Nanobody design against a phosphopantetheine-binding protein

The target is a phosphopantetheine-binding protein from Mycobacteriales, or possibly one domain of it.

Target sequence: MADRGGVPPPVFTPTRYRPPHTPTEHIIADTFAEVLGLDRVGLDDNFFTLGGDSLLATRATTRLQLALNTEIPIRTLFDTPTVTDLANHLH

Starting nanobody: QVQLVETGGGLVQPGGSLRLSCTASGFTLNSKLITWYRQAPGKQRELVAVISSRRGEENYTDSVRGRFTISRDNTKNMVYLQMNSLKPEDTAVYYCNVASLGSWGQGTQVTVSS

Folding the sequences together gives this model.
Amino acid sequence: MADRGGVPPPVFTPTRYRPPHTPTEHIIADTFAEVLGLDRVGLDDNFFTLGGDSLLATRATTRLQLALNTEIPIRTLFDTPTVTDLANHLH
Amino acid sequence: QVQLVETGGGLVQPGGSLRLSCTASGFTLNSKLITWYRQAPGKQRELVAVISSRRGEENYTDSVRGRFTISRDNTKNMVYLQMNSLKPEDTAVYYCNVASLGSWGQGTQVTVSS
């Protein structure tokens, strides 16, 4: 569920948003945003700082494994929790 | 039940253009993250282009950026890959994929040869 009726998404403090540059980064960022219920996730944003937990991490890695056709153990997301770090790990 | 069918492949000379289509049946493509992959003989599948599930934003691998355009037509339940300025290294079987459902099509052959 990407949208919660009647509840606005969390307000982010102004930070430097760095958009994805590669298809892999784009897929990771889009998946993080979908799982977290956010409008967007940038390259330097940390999945857990943005409100991720182990349940959401499981959803994210499951979706990413399908999208990227590769195994992503949940510990990989804990170890490389930003879009950039995870994309670099999968390279 | 759930099916993706790629069409539009063929033989084309270098510098030519093709438009690939991906048609979904059994589900709708709107709000889905859609990717195009390609696989050349003896190589692993590589990611070519993506169109996001949320903002409709596009991204491309460097080797095709500026030459290929991914687009979505939700009224026809289709995704396209417009391929311009084709090169022999673009020769491959092209697949569309719906990431959130793990669905793949059968692929369409693109051959770029003089």

The target's site comprises helical residues between Pro23 and Glu34 and between Arg63 and Leu68, with loops around His21 and Asp39. Numbering is sequential along each chain, without an antibody scheme. All structures and outcomes here come from computed predictions, not from measurements of binding. Each step mutates the baseline, the best nanobody so far.

1. Problem: What does N59Y+N97M+A99Y do across CDR2 and CDR3? Solution: The modelled interaction gets far weaker, with no reliable pose. The binder's Asn59 hydrogen-bonds to the backbone of target Pro20, and its Ala99 rests against target Ala67. Tyrosines may crowd these spots, but no mutation is tested separately.

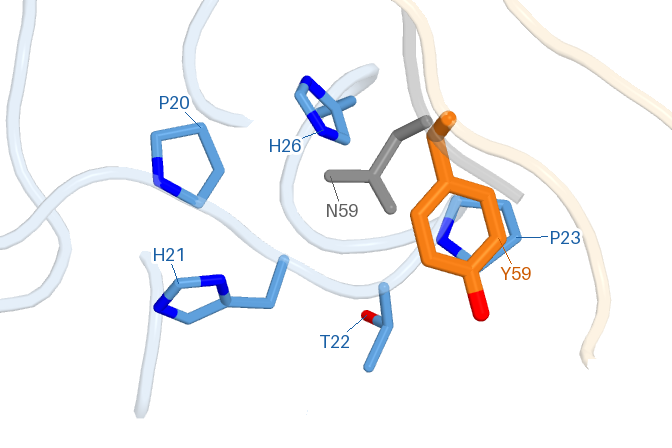
N59Y near target Pro20, Thr22 and His26, with the old side chain gray, the new one orange and target residues blue. These views use one predicted model apiece and draw its polar contacts as dashes; a bond that most other predictions lack is treated as absent in the text.

2. Problem: How does T35R+S53A+G102D, one mutation per CDR, fare? Solution: It is much less likely to bind, by the model, and its placement is uncertain. Alanine cannot keep binder Ser53's hydrogen bond to target Asp30. The other mutations bring charges toward the target's nonpolar Ile27 and Leu66, plausibly a further cost.

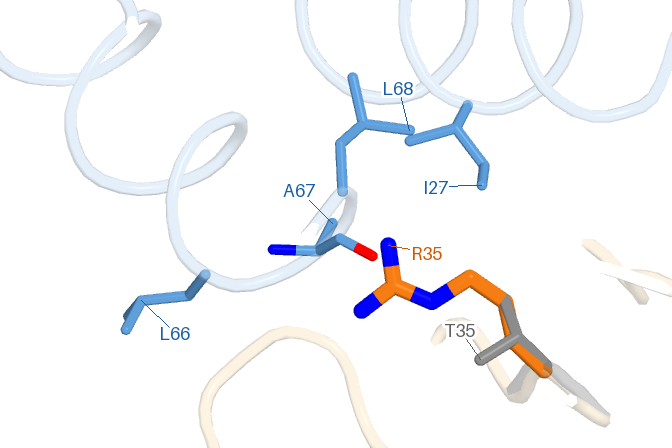
T35R overlaid on the baseline pose, near target Ile27, Leu66 and Ala67.

3. Problem: What follows from E57D in CDR2? Solution: The modelled interaction is essentially unchanged, so the baseline stays. Both acids only graze target His26, which may be why shortening the side chain matters little.

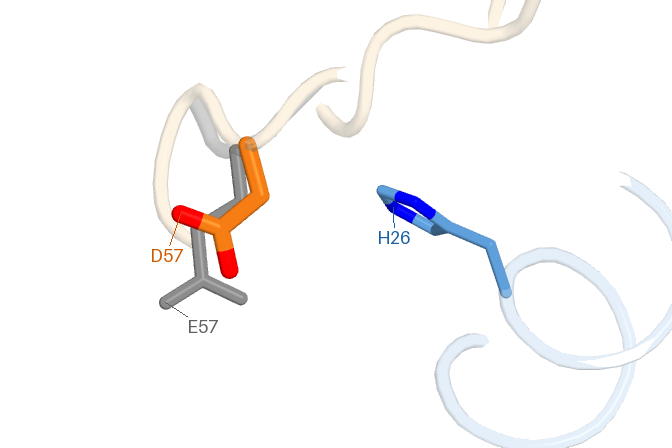
E57D beside target His26.

4. Problem: What about E57N+G102Y, in CDR2 and CDR3? Solution: The pair is expected to hurt badly, leaving no dependable pose. The original residues only brush target His26 and Leu66, so their contacts do not explain the collapse.

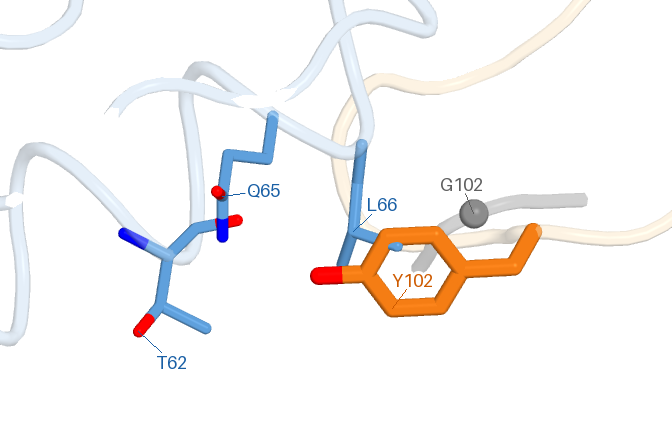
G102Y overlaid on the baseline pose, near target Thr62, Gln65 and Leu66.

5. Problem: How does CDR2 respond to S52T+E57V? Solution: The modelled interaction becomes much weaker, and the binder cannot be placed confidently. Its Ser52 lies against target His26, where an extra methyl group may not fit, though losing the acid at binder position 57 could also matter.

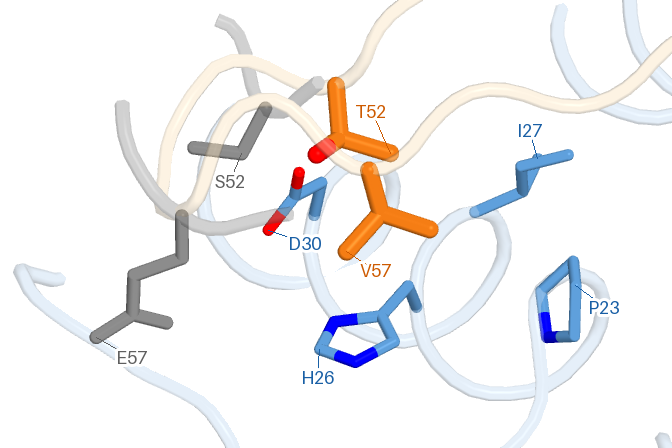
S52T+E57V near target Pro23, His26, Ile27 and Asp30.

6. Problem: What does S53R+G102T do in CDR2 and CDR3? Solution: The modelled interaction gets stronger, and this becomes the baseline. Binder Arg53 makes a salt bridge with target Asp30 where serine made a hydrogen bond, and binder Thr102 settles against target Leu66, which glycine hardly reached. Either could outweigh the packing lost at binder Thr35 and Ala99.

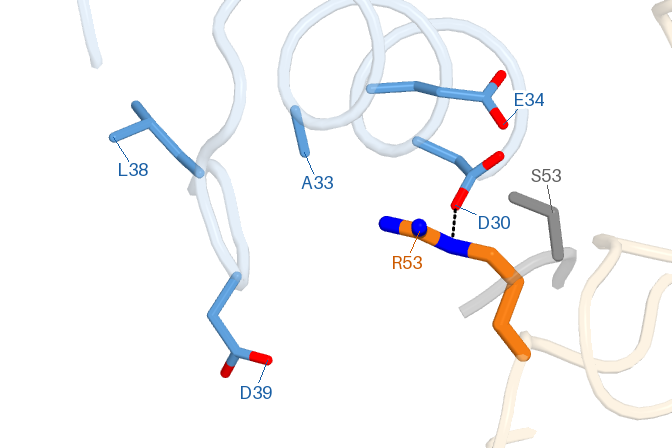
S53R near target Asp30, Ala33, Glu34 and Asp39.

7. Problem: How does V50D+A99D, in CDR2 and CDR3, compare? Solution: By the model, it is far less likely to bind, and no trustworthy pose emerges. Binder Val50 covers target Pro23, His26 and Ile27. Burying a carboxylate on this largely nonpolar patch is probably costly, although A99D may contribute.

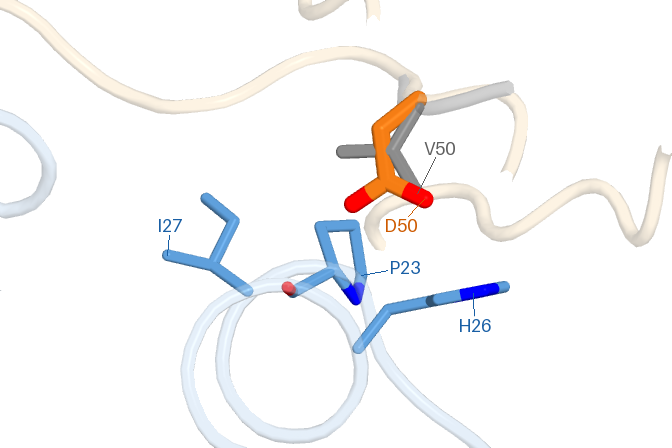
V50D overlaid on the baseline pose, near target Pro23, His26 and Ile27.

8. Problem: What is the effect of L33Y in CDR1? Solution: It is expected to hurt severely, and the pose becomes unreliable. The binder's Leu33 nestles against target His26, Ile27 and Asp30, and a larger, polar-tipped ring seems to fit this baseline poorly.

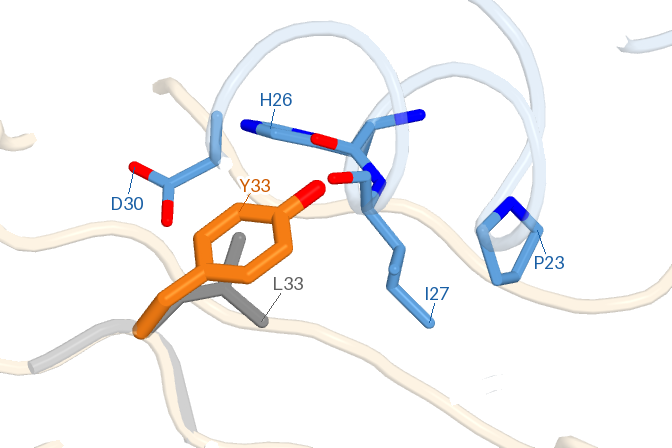
L33Y overlaid on the baseline pose, near target His26, Ile27 and Asp30.

9. Problem: What does L33R+R55H do in CDR1 and CDR2? Solution: The modelled interaction gets weaker. Binder Arg33 gains a salt bridge to target Asp30 but gives up leucine's packing with His26, and binder Val50 loses target Ile27. Binder position 55 only skims target Asp39 either way, so lost packing is the likelier cause.

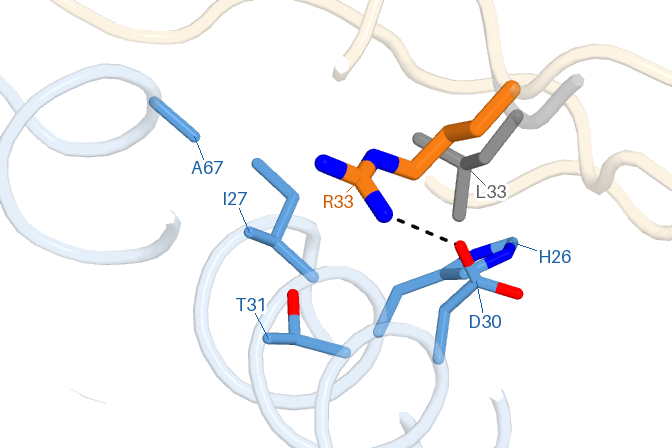
L33R near target His26, Ile27, Asp30 and Thr31.

10. Problem: How does E58T+S100Y, in CDR2 and CDR3, perform? Solution: It is more likely to bind, by the model, and is carried forward. Binder Ser100 has no lasting contact, whereas Tyr100 reaches target Glu34 and Arg63, packing against both and hydrogen-bonding to Glu34. Binder position 58 stays marginal, which suggests, without proving, that the tyrosine matters more.

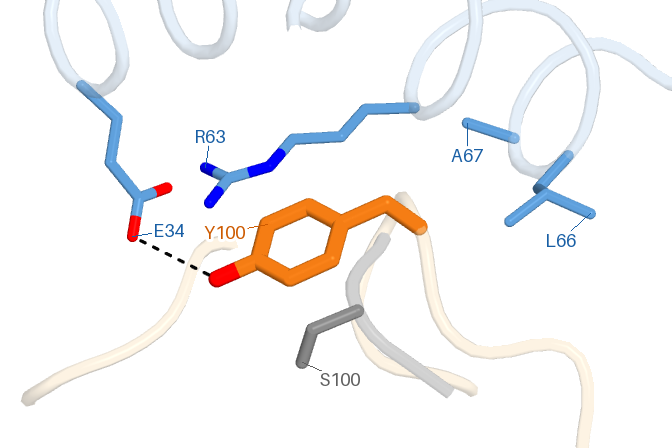
S100Y near target Glu34, Arg63, Leu66 and Ala67.

11. Problem: What comes of L33H+R53A in CDR1 and CDR2? Solution: A far weaker modelled interaction results, without a credible pose. Alanine removes the salt bridge to target Asp30, while histidine puts a polar ring where leucine meets target Ile27. Either loss might suffice.

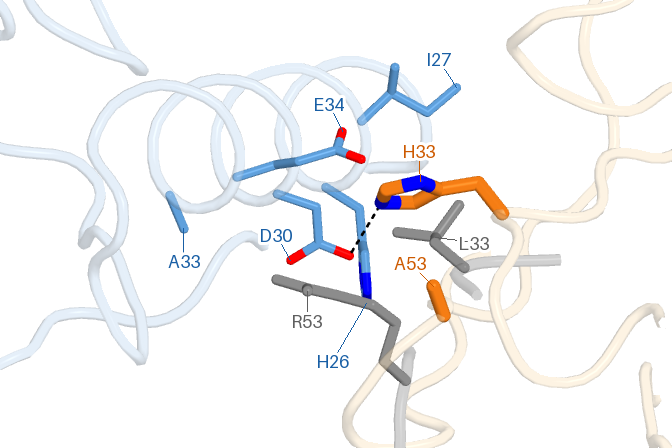
L33H+R53A near target His26, Ile27, Asp30 and Glu34.

12. Problem: And V50R+T102V, in CDR2 and CDR3? Solution: These mutations are expected to hurt greatly, and the model finds no convincing placement. Valine resembles the threonine touching target Leu66, so suspicion falls mainly on arginine. As in step 7, a charge replaces the binder valine covering target Pro23 and Ile27.

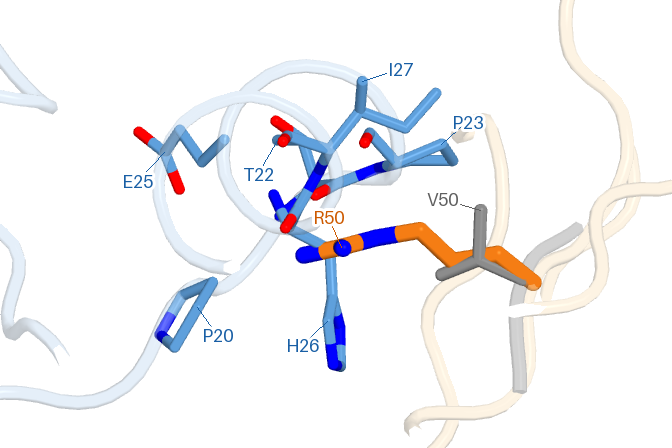
V50R overlaid on the baseline pose, near target Pro23, His26 and Ile27.

13. Problem: What does L33Y+R55D do in CDR1 and CDR2? Solution: The design is less likely to bind, by the model. This time binder Tyr33 finds a place, hydrogen-bonding to target Thr31 but leaving His26. Binder Asp55 loses the salt bridge that arginine makes with target Asp39 in this baseline, and may be repelled. The binder's Arg53 also loses its salt bridge, and its Tyr100 lets go of target Glu34.

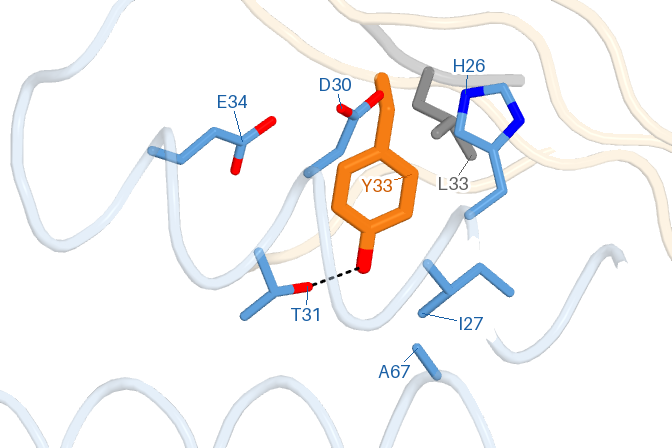
L33Y near target Ile27, Asp30, Thr31 and Glu34.

14. Problem: How does L33K alone fare in CDR1? Solution: The modelled interaction gets much weaker, with no settled pose. Lysine might pair with target Asp30, but that apparently cannot replace leucine's branched, nonpolar fit against target His26 and Ile27.

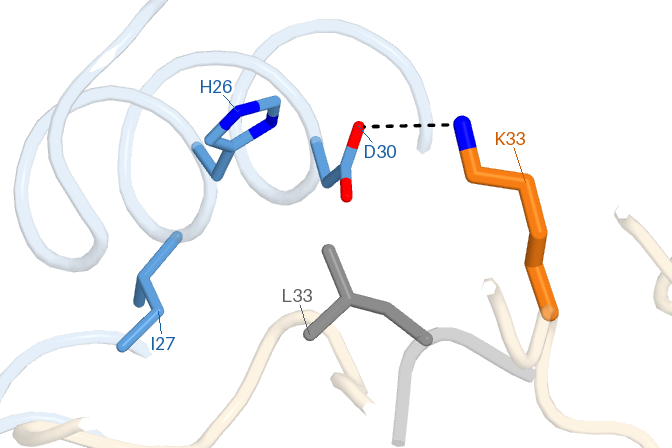
L33K near target His26, Ile27 and Asp30.

15. Problem: What does S31N+R55F+E57D do across CDR1 and CDR2? Solution: The combination is expected to help and becomes the baseline. Binder Phe55 trades a salt bridge for packing against target Asp39 and Arg40, while binder Asp57 gains a salt bridge to that arginine. E57D was neutral alone, so removing the neighbouring positive charge may enable this pairing. Binder position 31 has no stable contact before or after, and credit remains shared.

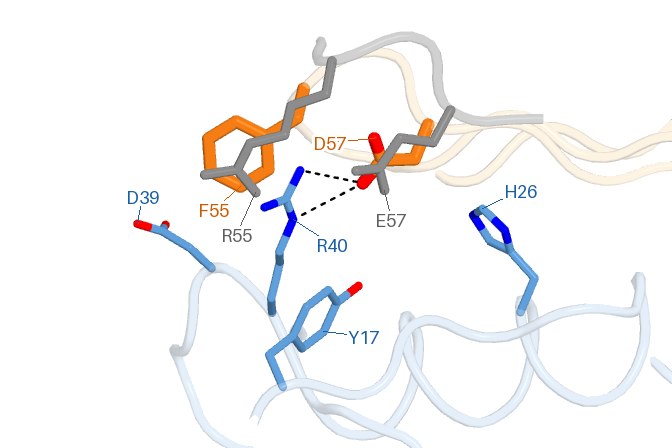
R55F+E57D near target His26, Asp39 and Arg40.

16. Problem: How does I51F+F55N in CDR2 compare? Solution: The model makes binding far less likely. Neither new residue holds on to the target, the packing against target Asp39 and Arg40 disappears, and binder Asp57 loses its salt bridge. The ring at position 55 probably supports this patch, although I51F, replacing a residue that only brushes target His26, could also distort the binder.

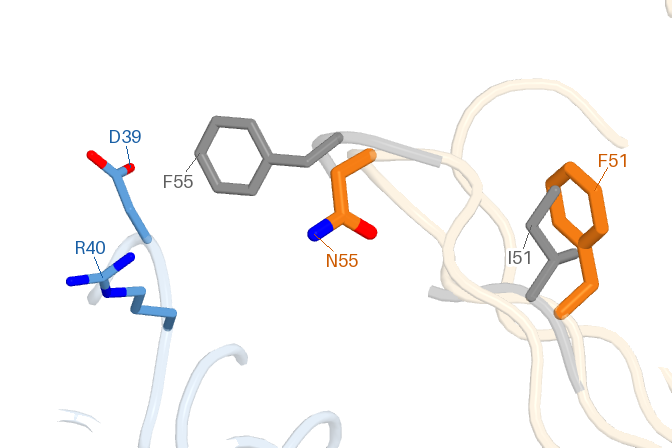
I51F+F55N with target Asp39 and Arg40.

17. Problem: What is the effect of I34S in CDR1? Solution: The modelled interaction gets stronger, and the mutation is kept. Neither side chain makes steady target contact, yet binder Ser52 gains a backbone hydrogen bond to target His26, and binder Tyr100 now packs against and hydrogen-bonds to target Thr31. The effect seems indirect, perhaps a shift in the loops.

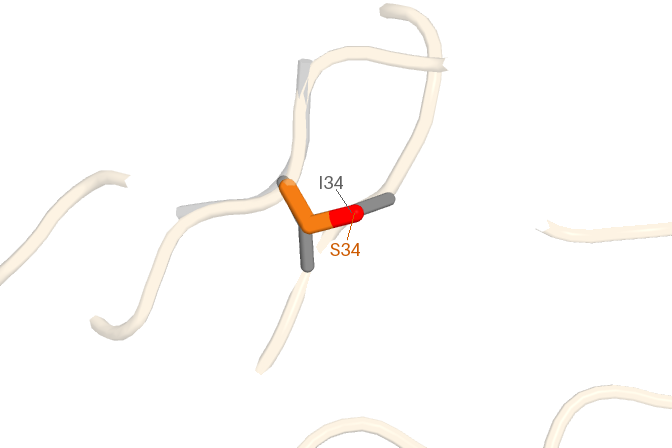
I34S, with no target residue close enough to be drawn.

The best design carries S31N+I34S+S53R+R55F+E57D+E58T+S100Y+G102T. It has a confident predicted interface and is far more likely to bind than the starting nanobody, by the model.

Final nanobody: QVQLVETGGGLVQPGGSLRLSCTASGFTLNNKLSTWYRQAPGKQRELVAVISRRFGDTNYTDSVRGRFTISRDNTKNMVYLQMNSLKPEDTAVYYCNVAYLTSWGQGTQVTVSS

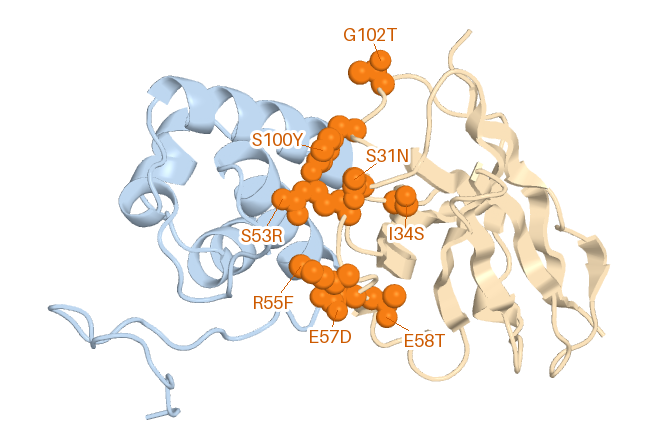
The final complex, with the target pale blue, the binder pale orange and side chains that differ from the start as orange spheres.

The predictions favor a compact, mostly nonpolar centre, with binder Leu33, Leu47, Val50 and Ser52 covering target Pro23, His26 and Ile27. Binder Tyr37, Asn59 and Arg65 supply hydrogen bonds to the target backbone. Around this centre they favor complementary charges: binder Arg53 for target Asp30, Arg54 for Asp39, and Asp57 for Arg40, with an aromatic ring at binder position 55 alongside. In CDR3, they favor tyrosine at position 100, spanning target Thr31, Arg63 and Ala67, and threonine at 102 against target Leu66.

Avoid charges or rings at binder position 33, charges at 50, and alanine at 53. Every design containing one is predicted to bind more weakly, though only tyrosine and lysine at position 33 were tested alone.